# Fitting a nanobody to an acylphosphatase

Our target is an acylphosphatase from an unclassified member of the Elusimicrobiota: MMRLKLRISGSVQGVGYRFFMQGLARRQDLTGWVRNCSNGDVETEAQGQKERLEDFILQLEKGHPWAQVSKIMREPLPEKILEKGFEIRF

Our starting binder is a nanobody: QVQLQESGGGLVQAGGSLRLSCAASGQTSSITHVGWFRQAPGKEREFVALIEIRGGYTYYADSVQGRFTISRDNAETTVYLQMNSLKPEDTAVYYCAAKARSVSNPGERLTYWGQGTQVTVSS

Residues are numbered sequentially along each chain, not by an antibody scheme. Every structure and outcome here comes from computation, none from an experiment.

Let's look at the site. The target's helices contribute R18, F19, F20, R27 and G63, and its loops contribute G14, V15, G16, H64, P65, W66 and F90. Each trial makes one or more swaps in the best design so far, which we'll call the incumbent.

## CDR2 and the target's aromatic patch

Trial 1 is L50S+Y57W+Y59W. Binder L50 rests on target P65 and W66, Y57 leans on target R27, and Y59 covers target F19 and F20 while hydrogen-bonding to R27. Predicted affinity rises, and all three swaps enter the incumbent.

Now S50 hydrogen-bonds to target W66, and W57 adds target G23. W59 spreads across target G16, F19, F20, H64 and P65, moving its hydrogen bond to H64. Plausibly the small serine makes room for the broad indole, though we can't credit any one swap.

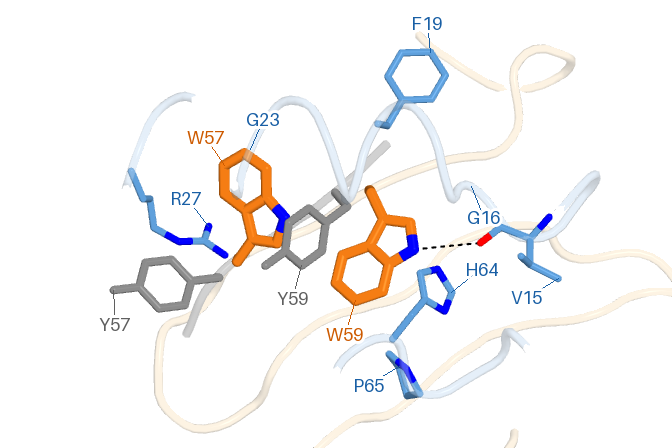
Y59W and Y57W near target F19, R27 and H64, with old side chains gray, new ones orange and target residues blue. Throughout, dashed lines are the polar contacts of just the one model drawn; some don't hold up in repeat predictions, and the text doesn't count them.

## Around target P65 and W66

Trial 2 is V34P+S50D. Binder V34 only grazes target W66, while S50 hydrogen-bonds to it. The variant underperforms in silico. D50 keeps the bond and binder T111 gains contact with W66, but binder D62 leaves target F19. Proline may distort its strand, or partly burying a carboxylate may be costly.

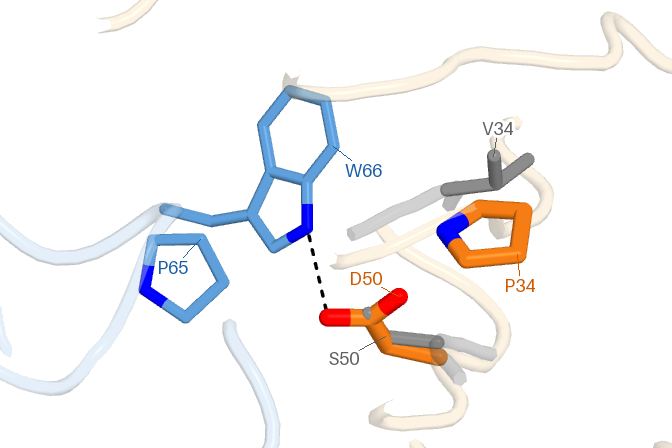
S50D and V34P beside target P65 and W66.

In trial 3 we have H33R+A97L, where binder H33 lies against target P65 and A97 against target W66. Predicted affinity falls sharply. The complex can't be modelled reliably, so we have no new contacts to read. Both side chains grow, which suggests crowding.

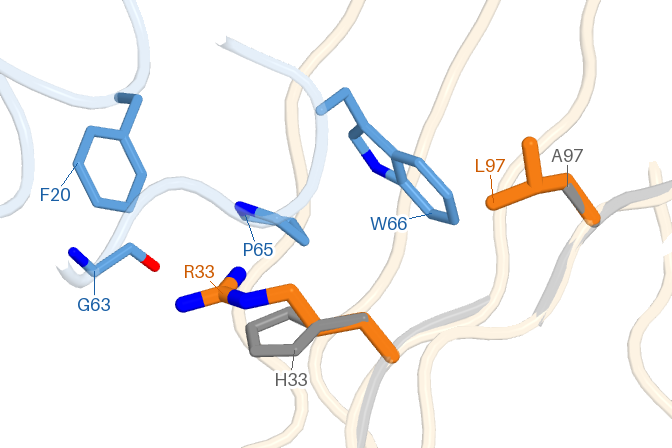
H33R and A97L laid onto the earlier design's pose, near target P65 and W66.

Trial 4, S50Q+A98L, replaces the serine bonded to target W66 and an alanine that brushes the same residue. This is a far poorer predicted binder, with no dependable placement. Glutamine can hydrogen-bond too, but may be too long here, and leucine may disturb the base of CDR3.

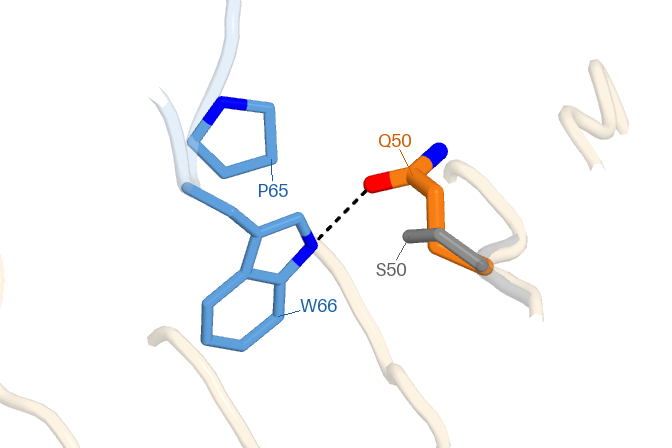
S50Q next to target P65 and W66.

For trial 5, take W59N+A97V. Binder W59 spans the patch around target F19 and H64, and A97 meets target W66. The pair is predicted to destabilize the complex greatly, leaving its geometry uncertain. Asparagine probably can't cover the indole's footprint, and branched valine may fit poorly.

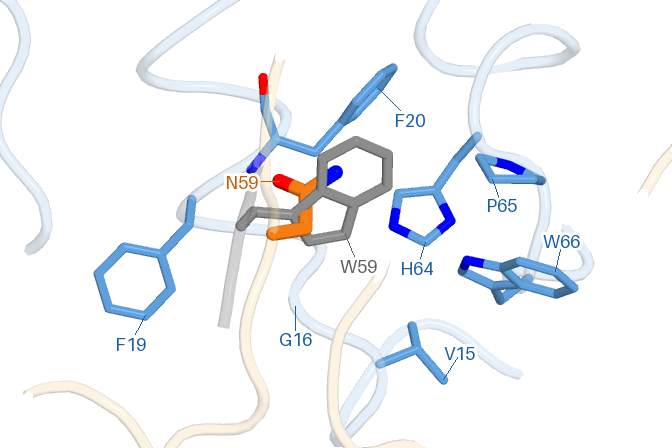
W59N among target F19, F20, H64 and P65.

Trial 6 brings in two tryptophans, S50W+K99W. Binder S50 bonds to target W66, while K99 lies along target P65 and W66 and hydrogen-bonds to the P65 backbone. Predicted affinity drops steeply, and no trustworthy arrangement emerges. Aromatic surfaces often welcome rings, but there may be no room for these.

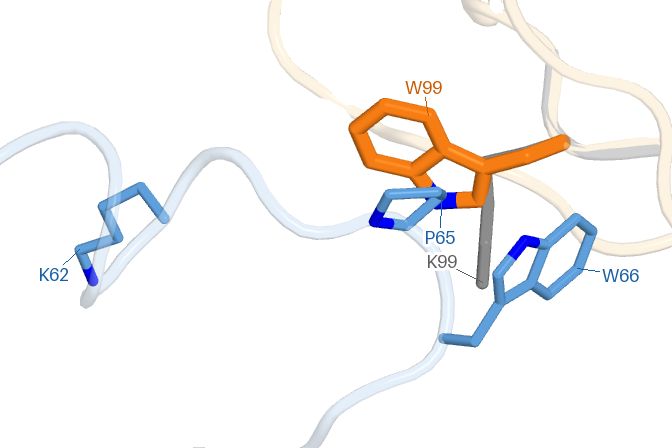
K99W placed on the earlier design's pose, with target K62, P65 and W66.

Trial 7 is V34I+G35P+T111S, at three binder positions that only skim target W66. It underperforms badly in silico, and its contacts can't be assigned. One suspect is the proline, which restricts the backbone and removes an amide hydrogen that a strand can use for pairing.

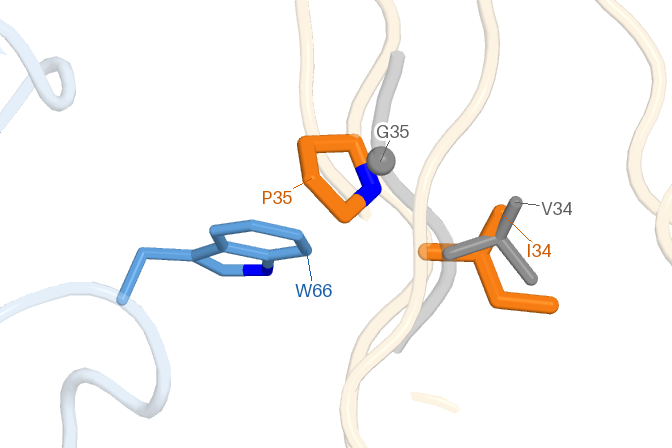
G35P and V34I near target W66.

Trial 8 combines S50P+A98G+K99S. Binder S50 and K99 hydrogen-bond to target W66 and P65 respectively, and A98 sits at the edge of W66. We get a poorer predicted binder. S99 keeps lysine's contacts, and binder R109 settles against target P65. P50 still touches target W66 but has no hydrogen bond, a loss that may contribute, along with altered backbone flexibility.

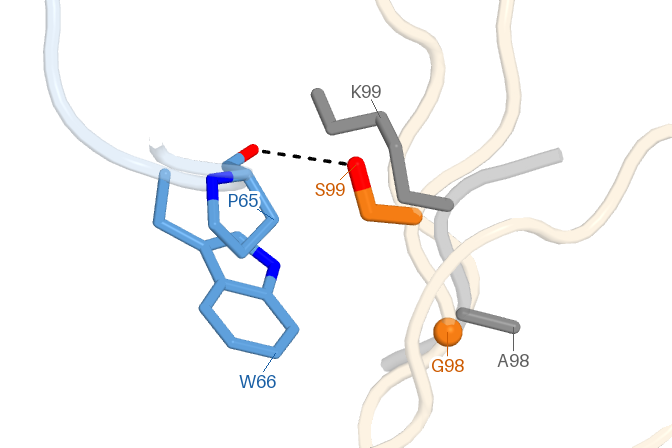
K99S and A98G alongside target P65 and W66.

## The CDR loops and the rim of the site

Trial 9 is S30T+T58A. Neither binder residue has a lasting contact with the target. The variant outperforms the incumbent in silico and takes its place. The new residues make no lasting contact either, so the contacts don't explain the gain.

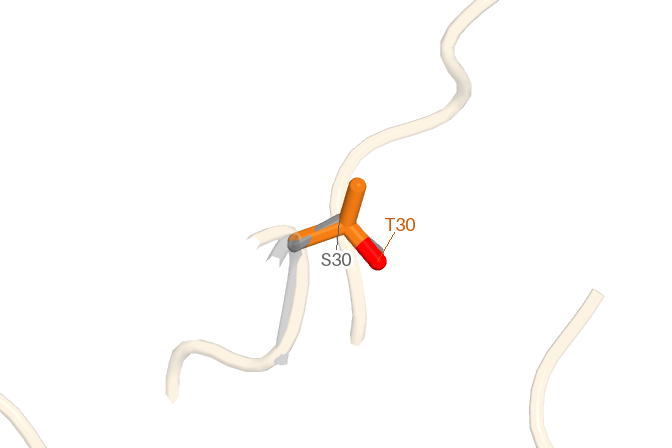
S30T, with no target residue close enough to draw.

Trial 10 is H33V+W59V+R109Q. Binder H33 touches target P65, and R109 skirts target K62, H64 and P65. W59 covers its broad patch, hydrogen-bonding to target H64 and, in this incumbent, the V15 backbone. Predicted affinity plunges, and the binder's position becomes uncertain. Valine offers neither the indole's area nor a side-chain hydrogen bond, a likely cost, though the other swaps may matter too.

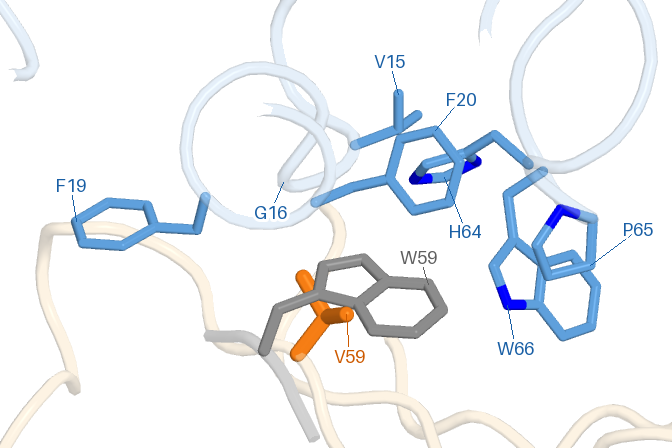
W59V facing target V15, F19, F20 and H64.

Trial 11 is a single swap, G55Y, at a CDR2 glycine that stays clear of the target. It gives a better predicted binder, so we carry Y55 forward. Here we can credit the swap, yet the tyrosine finds no consistent partner on the target. An effect on loop shape is only a guess.

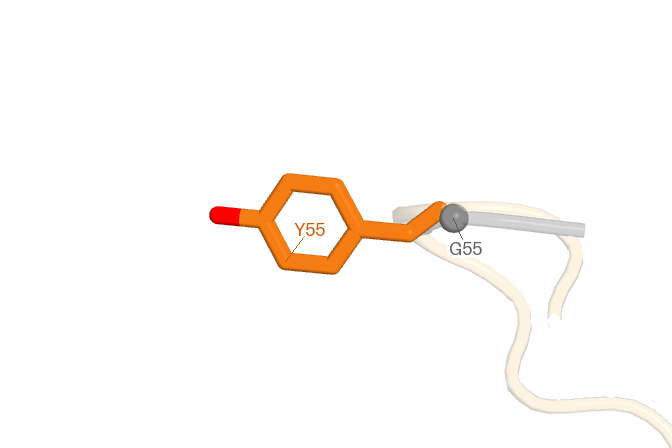
G55Y, with no target residue within drawing range.

Trial 12, G107S, changes a CDR3 glycine that also lacks a regular target contact. Predicted affinity is essentially unchanged, and the incumbent keeps its glycine. Serine doesn't engage the target either, so this position seems to tolerate a small change.

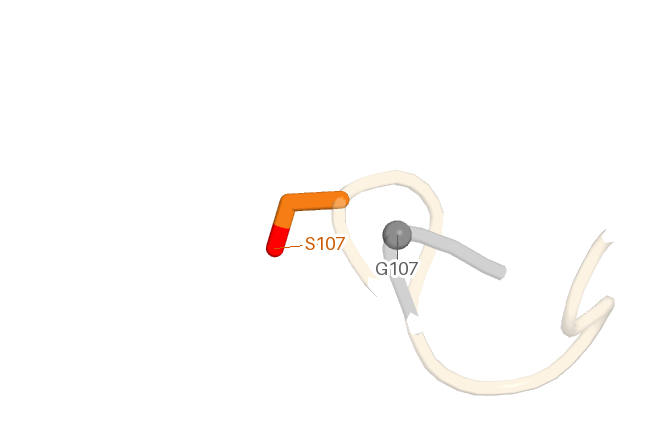
G107S, with no target residue near enough to show.

## The core, from target W66 to F19

Trial 13 is G35D+A97D. Binder G35 lightly touches target W66, and A97 sits against it. The swaps are predicted to destabilize the complex severely, and we get no reliable structure. Two carboxylates beside an indole would probably lose water without gaining a compensating partner, and might repel each other.

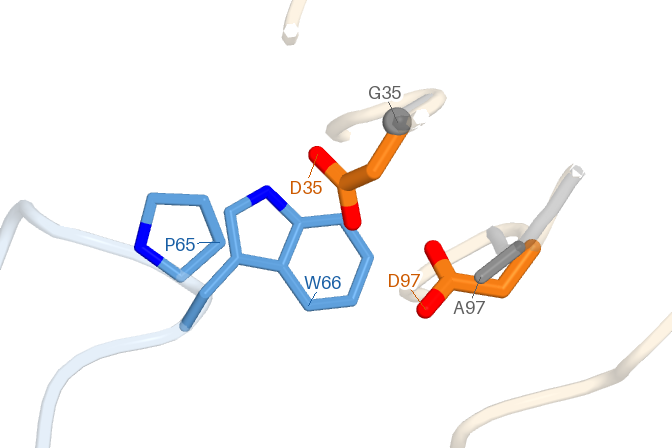
G35D and A97D overlaid on the earlier design's pose, by target P65 and W66.

Trial 14 is S50L+W59Y+R109K. Binder S50 bonds to target W66, W59 bonds to target V15 and H64, and R109 grazes target K62 and P65. The variant underperforms by a wide margin in silico.

L50 touches target P65 and W66 without a hydrogen bond, and Y59 returns to its starting partners, target F19, F20 and R27. K109 just brushes target K62. Binder F47 loses target W66, while D62 gains target F90. Undoing much of the first trial's rearrangement is the likely cause.

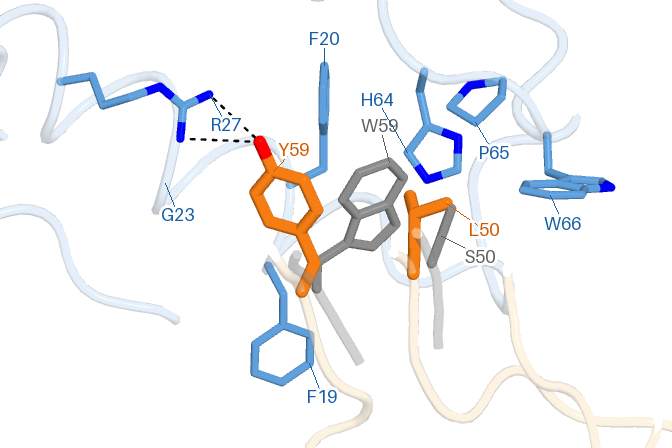
W59Y and S50L with target F19, F20, R27 and W66.

Trial 15 is G35N+A98G, at two small binder residues on the fringe of target W66. The result is a much poorer predicted binder, with a placement too uncertain to interpret. Like proline and aspartate before it, asparagine at position 35 may intrude on space that W66 needs. Glycine at 98 could also loosen the base of CDR3.

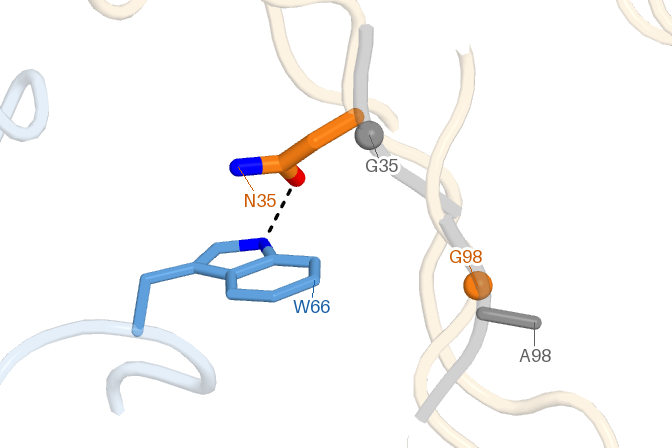
G35N and A98G near target W66.

Trial 16, W57Y+W59Y, replaces the binder tryptophan resting on target R27 and the one spanning target F19 and H64. Predicted affinity falls. Y57 still meets R27, and Y59 keeps the H64 bond and picks up target W66, but loses target P65 and the V15 backbone bond.

Notice that Y59 reaches target H64 here, with serine at binder position 50, but doesn't in either design with leucine there. That suggests positions 50 and 59 work together, with tryptophan making fuller use of the space.

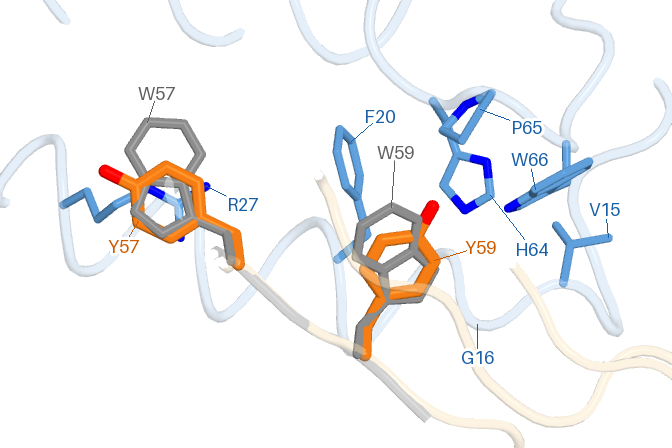
W59Y and W57Y near target V15, R27, H64 and P65.

Trial 17 is S50D+A97K. Both binder residues lie against target W66, and the serine also hydrogen-bonds to it. The pair is predicted to destabilize the complex heavily. D50 and K97 preserve those contacts, but binder W59 loses its bond to the target V15 backbone. Touching the same partner doesn't ensure an equally favorable interaction: two charged groups are probably costly to bury around this ring, and lysine may crowd it.

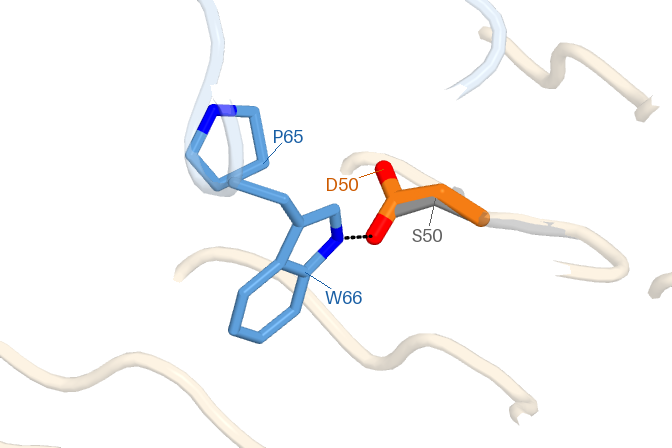
S50D beside target P65 and W66.

## CDR3 beside target K62 and P65

Trial 18 is R109K+L110I. Binder R109 has only fleeting contact with target K62 and P65, and L110 has no regular target partner. Predicted affinity rises, and both swaps join the incumbent.

Neither new residue holds on to the target, but binder K99 regains its hydrogen bond to the target P65 backbone, seen in earlier designs. A subtle shift in CDR3 could be responsible. R109K also appeared in trial 14, with different companions and the opposite outcome, so we can't tell what it does alone.

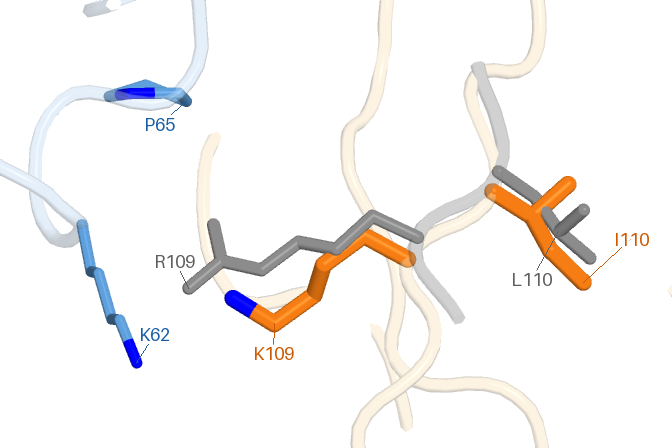
R109K and L110I near target K62 and P65.

## The whole interface

The best design overall is the one from trial 18: QVQLQESGGGLVQAGGSLRLSCAASGQTSTITHVGWFRQAPGKEREFVASIEIRYGWAWYADSVQGRFTISRDNAETTVYLQMNSLKPEDTAVYYCAAKARSVSNPGEKITYWGQGTQVTVSS

It carries S30T+L50S+G55Y+Y57W+T58A+Y59W+R109K+L110I. It is a far better predicted binder than our starting nanobody, and its interface is modelled with confidence.

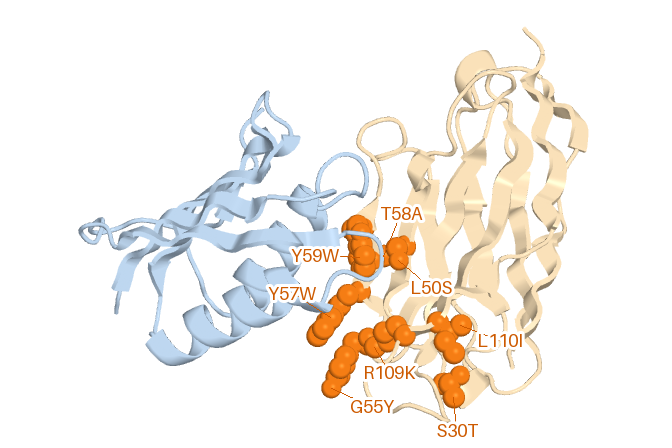
The whole final complex, with the target pale blue, the binder pale orange and side chains that differ from the start as orange spheres.

So what does this target want? The predictions favor a broad aromatic side chain that can hydrogen-bond at binder position 59. Tryptophan there covers target G16, F19, F20, H64 and P65, and bonds to H64 and the V15 backbone. Nearby, binder W57 rests on target R27, binder D62 forms a salt bridge with target R18, and both D62 and binder Q65 touch target F19.

They also favor a pocket for target W66, lined by the binder's framework rings F37 and F47 and by small, uncharged residues: a hydrogen-bonding serine at 50, alanine at 97 and glycine at 35. Binder H33 and K99 hold the neighboring target P65, with lysine reaching its backbone.

The predictions argue against bulk, charge or proline at binder positions 35, 50 and 97, and against shrinking position 59, though these lessons all come from combined swaps. With that core intact, they favor some changes in the surrounding loops, where predicted affinity can rise even when the new side chain has no lasting contact with the target.